# Designing a minibinder against a hemerythrin-like protein

The target is a hemerythrin-like protein from Hexacorallia: MGLPPIECPFDIPKPFRHPDLFDKFSNCDPLPIFFLNRWNESFKVFYQNLDDEHRGLFDVVFDVDAKRGDAGAVSKAASAFKGHFTTEEAEMKKGVDAGKLDGAHYKGHCTAHNKFLELFGSFGNNLGDDEINYSMKWLVNHIKSTDFHYKGKLIQ

The starting binder has 65 residues in three helices: QSPEEEREFLKELEYDLKGASLKELEQLFDKVEKIAEQNGEDSEFLYEILDVISDAMAERIKASQ

The site includes a helical surface of the target bearing aromatic Phe123, Tyr134 and Trp138, charged Asp130, Lys137 and Lys144, and polar Ser122, Asn133 and Asn141. Target residues Ile12, Phe16, Phe25 and Leu31 add further hydrophobic surface.

Every structure and binding outcome here is a computed prediction, not a measurement. Each mutant edits the binder and is compared with the best design so far. Poses shift between models, so contacts can change away from an edit.

## Mutant 1

What happens with D16Q in helix 1 and Q38R in helix 2?

Result: The predicted effect is neutral, and neither edit is kept. Binder Asp16 only grazes target Phe16, whereas Gln16 rests against target Phe10 and hydrogen-bonds to the backbone of Asp11. Position 38 stays off the target. A new hydrogen bond evidently need not improve a design.

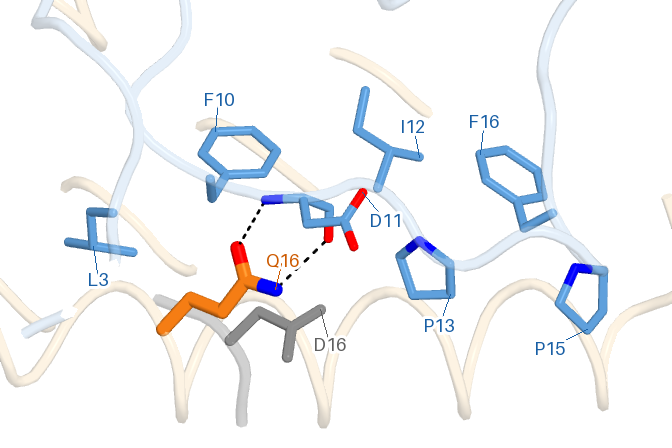
D16Q near target Phe10, Asp11 and Phe16, with the old side chain gray, the new one orange and target residues blue. Dashes in these pictures mark polar contacts in a single prediction; the text counts only contacts that most of the models share.

## Mutant 2

How does the binder take E8P, E24D and S54G, one in each helix?

Result: The calculation disfavors them. Positions 8 and 24 make no lasting contact either way. Binder Ser54 brushes target Tyr134 and Trp138, Gly54 only Tyr134, and binder Gln65 loses its hydrogen bond to target Ser122. Proline and glycine both tend to destabilize helices, which may contribute.

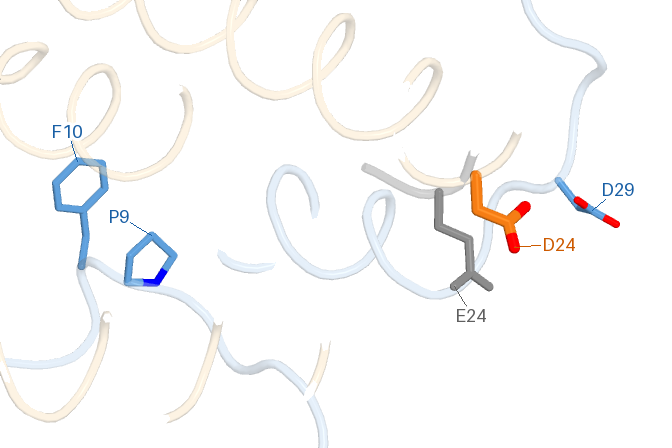
E24D with target Pro9, Phe10 and Asp29.

## Mutant 3

What about E12Q in helix 1, with L28F and E33K in helix 2?

Result: These edits are expected to hurt. Binder Phe28 keeps leucine's contact with target Phe25 and adds Pro9 and Leu21. Position 12 loses its faint contacts, while position 33 still skims target Asn37 and Val140. The added packing leaves the decline unexplained.

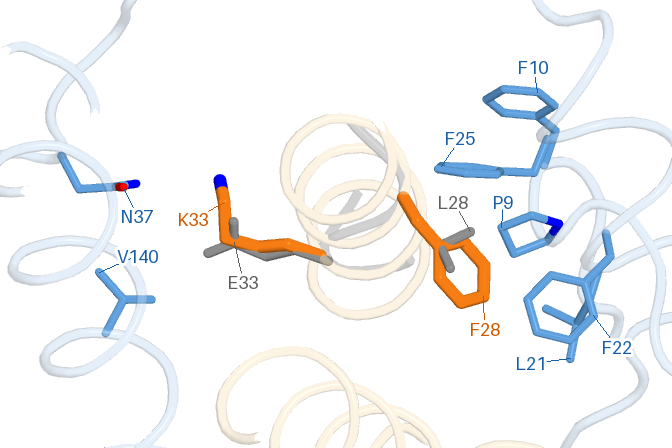
L28F and E33K with target Pro9, Leu21, Phe25, Asn37 and Val140.

## Mutant 4

Where do D16N, K31I and Y47F, spread over the three helices, lead?

Result: The predicted effect is negative. Binder Lys31 lies against target Phe25 and Cys28, but the shorter, branched isoleucine meets target Leu31 instead. Binder Phe47 keeps tyrosine's packing on target Lys144 and Ser145, and Asn16 makes only light contact. The change at 31 is a plausible cause, though it is not isolated.

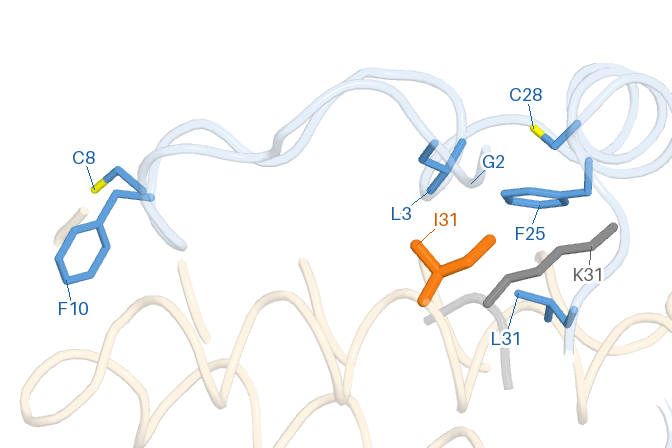
K31I with target Phe25, Cys28 and Leu31.

## Mutant 5

What follows from E5Q and D16F in helix 1, plus F29W in helix 2?

Result: Little change is predicted, so the starting design stays. Binder Trp29 preserves phenylalanine's packing on target Lys137 and Asn141 and also reaches Val140, suggesting room for a larger ring. The new binder Phe16 meets target Phe10, while position 5 remains out of contact.

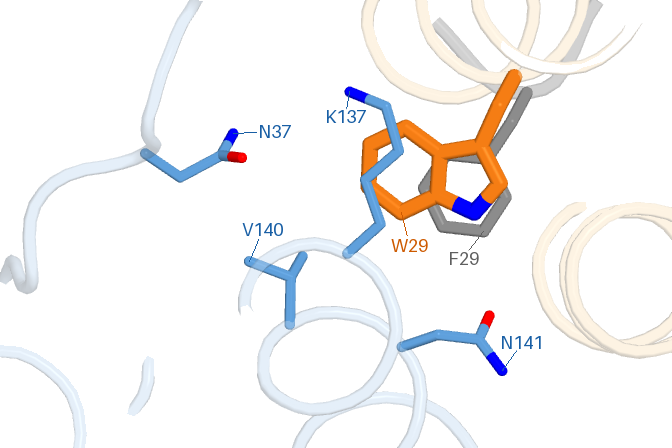
F29W with target Lys137, Val140 and Asn141.

## Mutant 6

How do E8A in helix 1 and Y47N and I61A in helix 3 fare?

Result: They are strongly disfavored by the calculation. No reliable pose emerges, so only the old contacts can guide us. Binder Tyr47 covers target Lys144 and Ser145, and Ile61 sits against target Phe123 and Tyr134. Shrinking both may remove too much packing; binder Glu8 has no stable contact to lose.

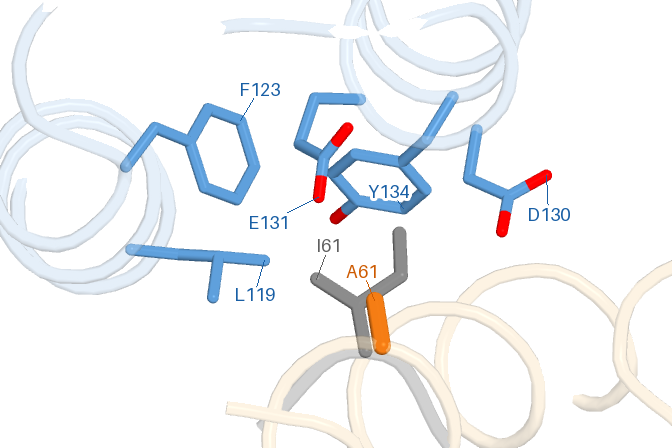
I61A laid onto the earlier pose, with target Phe123 and Tyr134.

## Mutant 7

And E8S, F29I and L46A, again one per helix?

Result: The predicted effect is strongly negative. Binder Ile29 loses the ring's packing on target Lys137 and hardly reaches Asn141. A branched side chain may be a poor substitute for a flat face here. Positions 8 and 46 stay off the target, although L46A could disturb the binder's own fold.

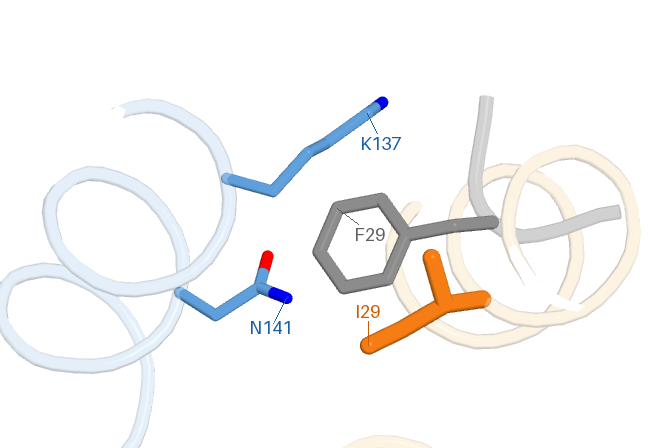
F29I with target Lys137 and Asn141.

## Mutant 8

What do L22P and F29Y in helix 2 do alongside I61V in helix 3?

Result: This combination is expected to hurt badly, and no dependable pose is found. Beforehand, binder Leu22 leans on target Asp130, Phe29 on target Lys137 and Asn141, and Ile61 on target Phe123 and Tyr134. Proline could distort helix 2, but the blame cannot be divided.

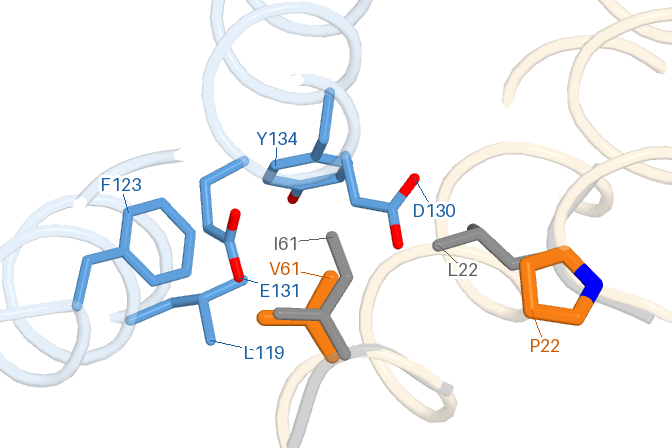
I61V and L22P laid onto the earlier pose, with target Phe123, Asp130 and Tyr134.

## Mutant 9

How does the design respond to E24S and K31R in helix 2 and D51Y in helix 3?

Result: The calculation disfavors this mutant. Binder Tyr51 loses aspartate's hydrogen bond to target Asn141, and Arg31 trades target Phe25 and Cys28 for Lys24. Binder Ser24 merely brushes target Phe10. Keeping the positive charge at 31 does not keep its contacts.

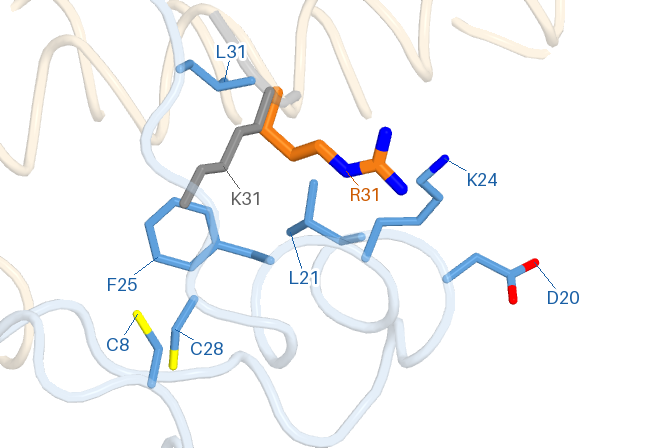
K31R with target Lys24, Phe25 and Cys28.

## Mutant 10

What comes of Q27R and K31H in helix 2, with A58P in helix 3?

Result: The predicted effect is negative. Binder His31 retains target Cys28 but not Phe25, and Arg27 grazes target Ser26 and Pro30. Binder Pro58 adds target Leu119 to alanine's contact with Tyr134, yet may bend the helix: binder Ile61 and Gln65 leave target Phe123 and Ser122 for Glu131.

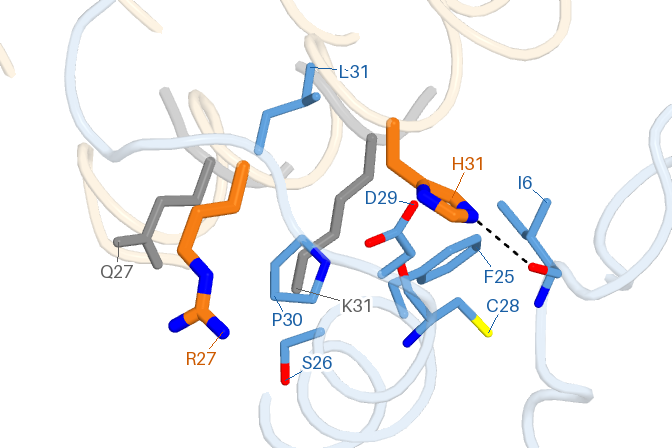
K31H and Q27R with target Phe25, Ser26, Cys28 and Pro30.

## Mutant 11

What if three neighbors in helix 2 change together, as Q27E, L28M and F29Y?

Result: The edits are expected to hurt. Binder Glu27 gains target Ile33, but Met28 loses leucine's contact with target Phe25. Binder Tyr29 stays on target Lys137 and hydrogen-bonds to its backbone while leaving Asn141. The lost packing may outweigh the new bond.

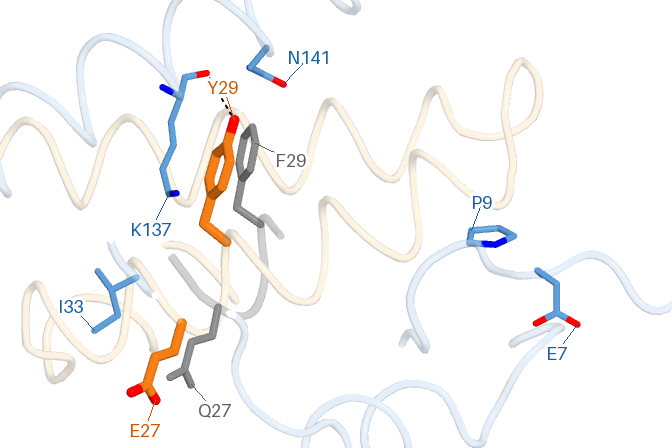
Q27E and F29Y with target Ile33, Lys137 and Asn141.

## Mutant 12

What is the effect of F9H in helix 1 with A58V and I61P in helix 3?

Result: The calculation strongly disfavors them and gives no trustworthy pose. Originally, binder Phe9 nestles among target Phe16, His18 and Phe22, while binder Ala58 and Ile61 share target Tyr134. A more polar ring and a helix-breaking proline could upset both patches.

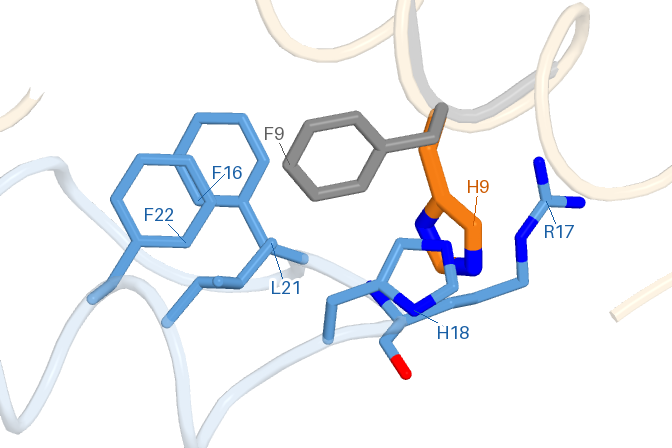
F9H laid onto the earlier pose, with target Phe16, His18 and Phe22.

## Mutant 13

How about L13A in helix 1 and F29M in helix 2?

Result: The predicted effect is negative. Flexible binder Met29 only skims target Lys137 and Asn141, where phenylalanine packs, and binder Met57 also loses Lys137. Binder Leu13 has no lasting target contact and Ala13 just grazes target Leu21, so an effect on the fold is also possible.

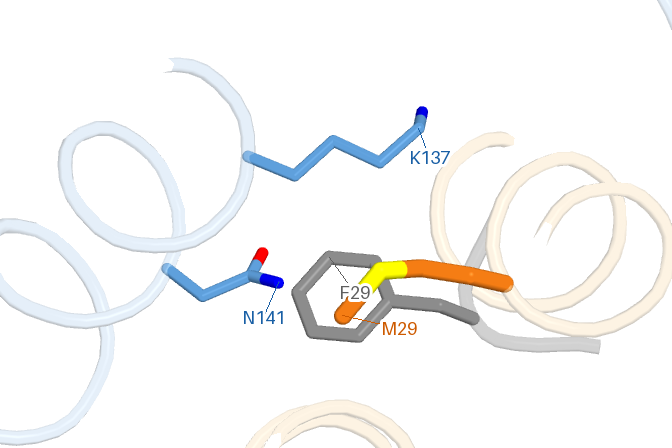
F29M with target Lys137 and Asn141.

## Mutant 14

What happens when E37D in helix 2 joins I61V in helix 3?

Result: The pair is favored by the calculation and becomes the best design so far. Binder Glu37 hardly reaches target Lys144, but Asp37 forms a salt bridge with it, perhaps because the shorter side chain places its charge better. Binder Val61 keeps target Phe123 and Tyr134 and adds Glu131. The gain comes despite losing binder Asp30's bridge to target Lys137 and Gln65's bond to target Ser122.

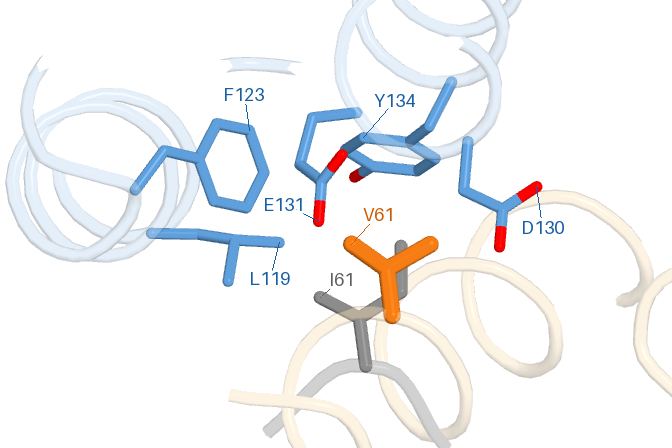
I61V with target Phe123, Glu131 and Tyr134.

## Mutant 15

On this new background, what do D16Q, E33Y and V61I do, one in each helix?

Result: They are expected to help, and all are carried forward. Binder Glu33 rests on target Val140; tyrosine extends the packing to Leu36 and Lys144 and hydrogen-bonds to that lysine. Binder Gln16 gains target Asp11, Ile61 swaps target Glu131 for Asp130, and Asp30 recovers its salt bridge. The ring is an appealing explanation, since D16Q also appears in neutral mutant 1, but no edit is tested alone.

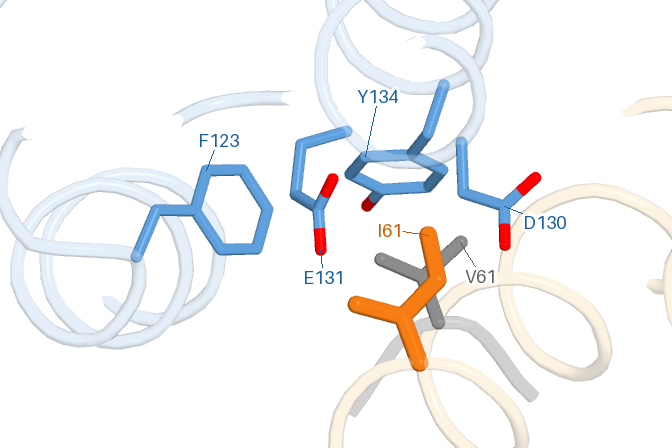
V61I with target Phe123, Asp130, Glu131 and Tyr134.

## Mutant 16

Where do I35R in helix 2, F45Y in helix 3 and Q65F at the tail take us?

Result: This mutant is disfavored by the calculation. Binder Ile35 touches target Lys24 and Phe45 touches target Phe16, and their more polar replacements lose both contacts. Binder Phe65 lies against target Ser122 and Phe123, but its ring cannot supply glutamine's hydrogen bond.

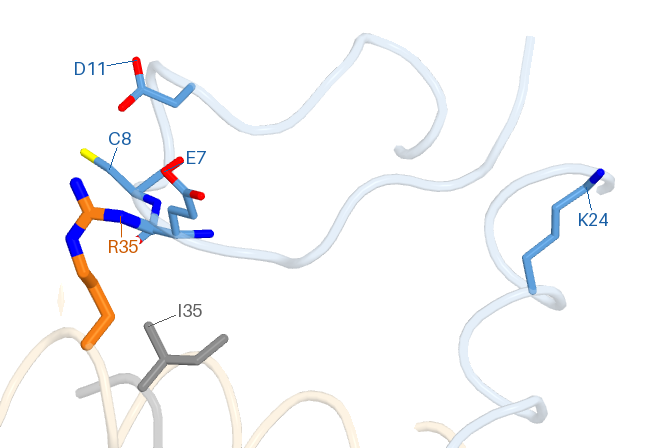
I35R with target Asp11 and Lys24.

## Mutant 17

What about E5K in helix 1, with D30K and K31Y in helix 2?

Result: The predicted effect is strongly negative. Reversing the charge at binder position 30 removes the salt bridge to target Lys137 and may introduce repulsion. Binder Tyr31 moves from light contact with target Phe25 and Cys28 onto Ile12, which binder Phe9 loses. Position 5 remains off the target.

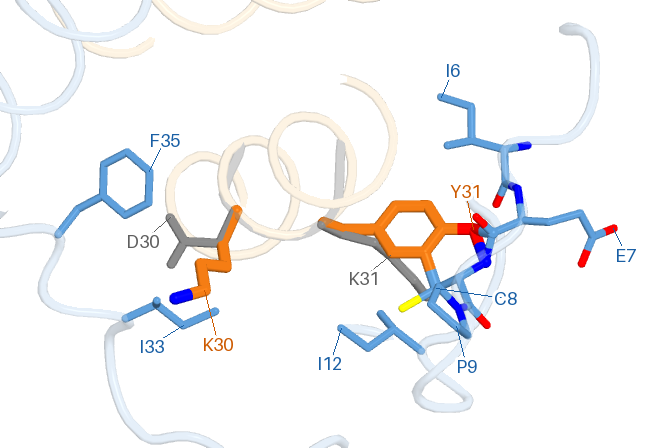
K31Y and D30K, with the old binder laid onto the new pose, near target Ile12, Ile33 and Phe35.

## Mutant 18

How do E24D and E26S in helix 2 combine with S54L in helix 3?

Result: The calculation favors them, making this the best design so far. Where binder Ser54 makes only light contact, leucine packs against target Tyr134, Lys137, Trp138 and Asn141, apparently filling a hollow. Binder Ser26 keeps the hydrogen bond to target Asn133 and removes a negative charge beside Asp130. Either edit could drive the gain. Binder Asp24 is off the target, and Tyr33 loses its hydrogen bond.

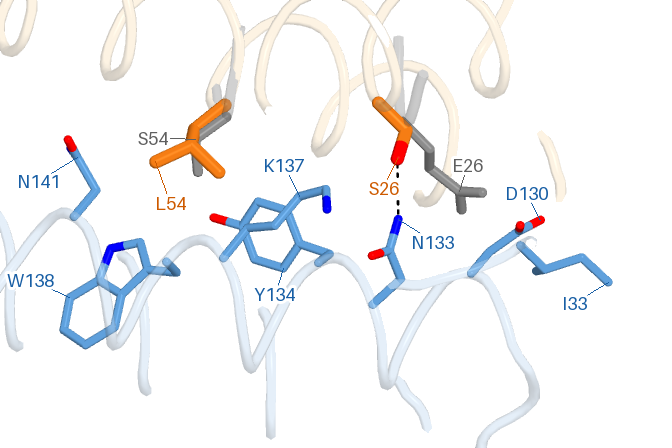
E26S and S54L with target Asp130, Asn133, Tyr134, Lys137, Trp138 and Asn141.

## Mutant 19

What do F29M in helix 2 and Q65L at the tail bring?

Result: They are expected to hurt. Binder Met29 retains contact with target Lys137 and Asn141 this time. Binder Leu65 touches target Ser122 but loses glutamine's hydrogen bonds to its side chain and backbone. That loss may matter, although F29M also appears in disfavored mutant 13.

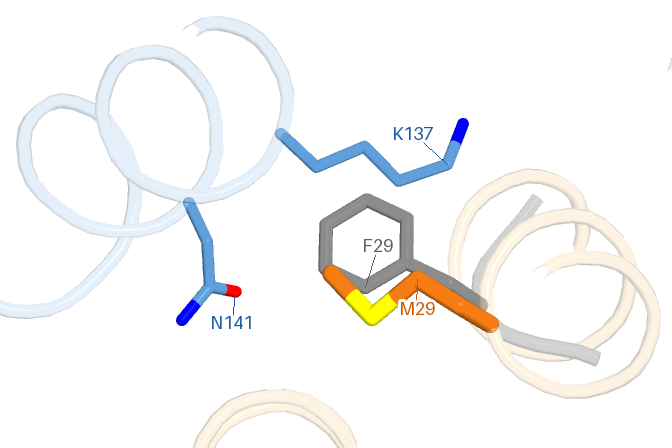
F29M with target Lys137 and Asn141.

## What does this target want?

The best design overall is mutant 18: QSPEEEREFLKELEYQLKGASLKDLSQLFDKVYKIADQNGEDSEFLYEILDVILDAMAERIKASQ

It carries D16Q, E24D, E26S, E33Y, E37D and S54L. The calculation strongly favors it over the start and models its interface with confidence.

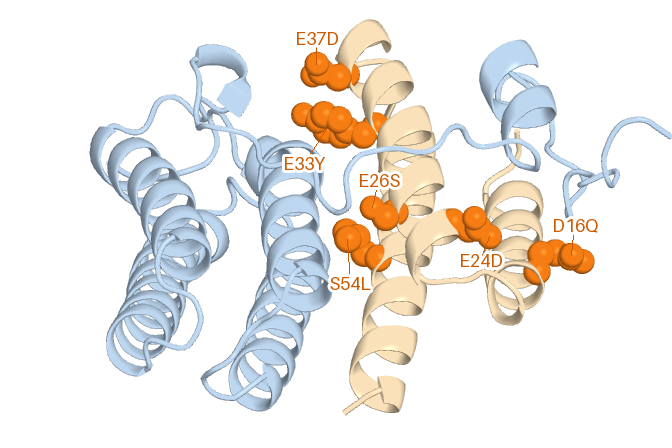
The final complex, target pale blue and binder pale orange, with side chains that differ from the start as orange spheres.

The predictions favor hydrophobic packing around target Tyr134, supplied by binder Leu54, Met57, Ala58 and isoleucine or valine at 61. They favor aromatic rings at binder position 29, against target Lys137 and Asn141, and at 33 and 47, beside target Lys144. At 29, phenylalanine stays and tryptophan appears tolerated. Binder Phe9 and Leu28 cover target Phe16 and Phe25.

Around this packing, the models favor binder aspartates at 30, 37 and 55, opposite target Lys137, Lys144 and Lys115. Binder Ser26, Asp51 and Gln65 supply hydrogen bonds to target Asn133, Asn141 and Ser122.

Since edits always come in groups, the cautions are inferences. The predictions argue against proline in the helices, a positive charge at binder position 30, isoleucine, methionine or tyrosine at 29, the tested replacements of Lys31, and a hydrophobic side chain at 65.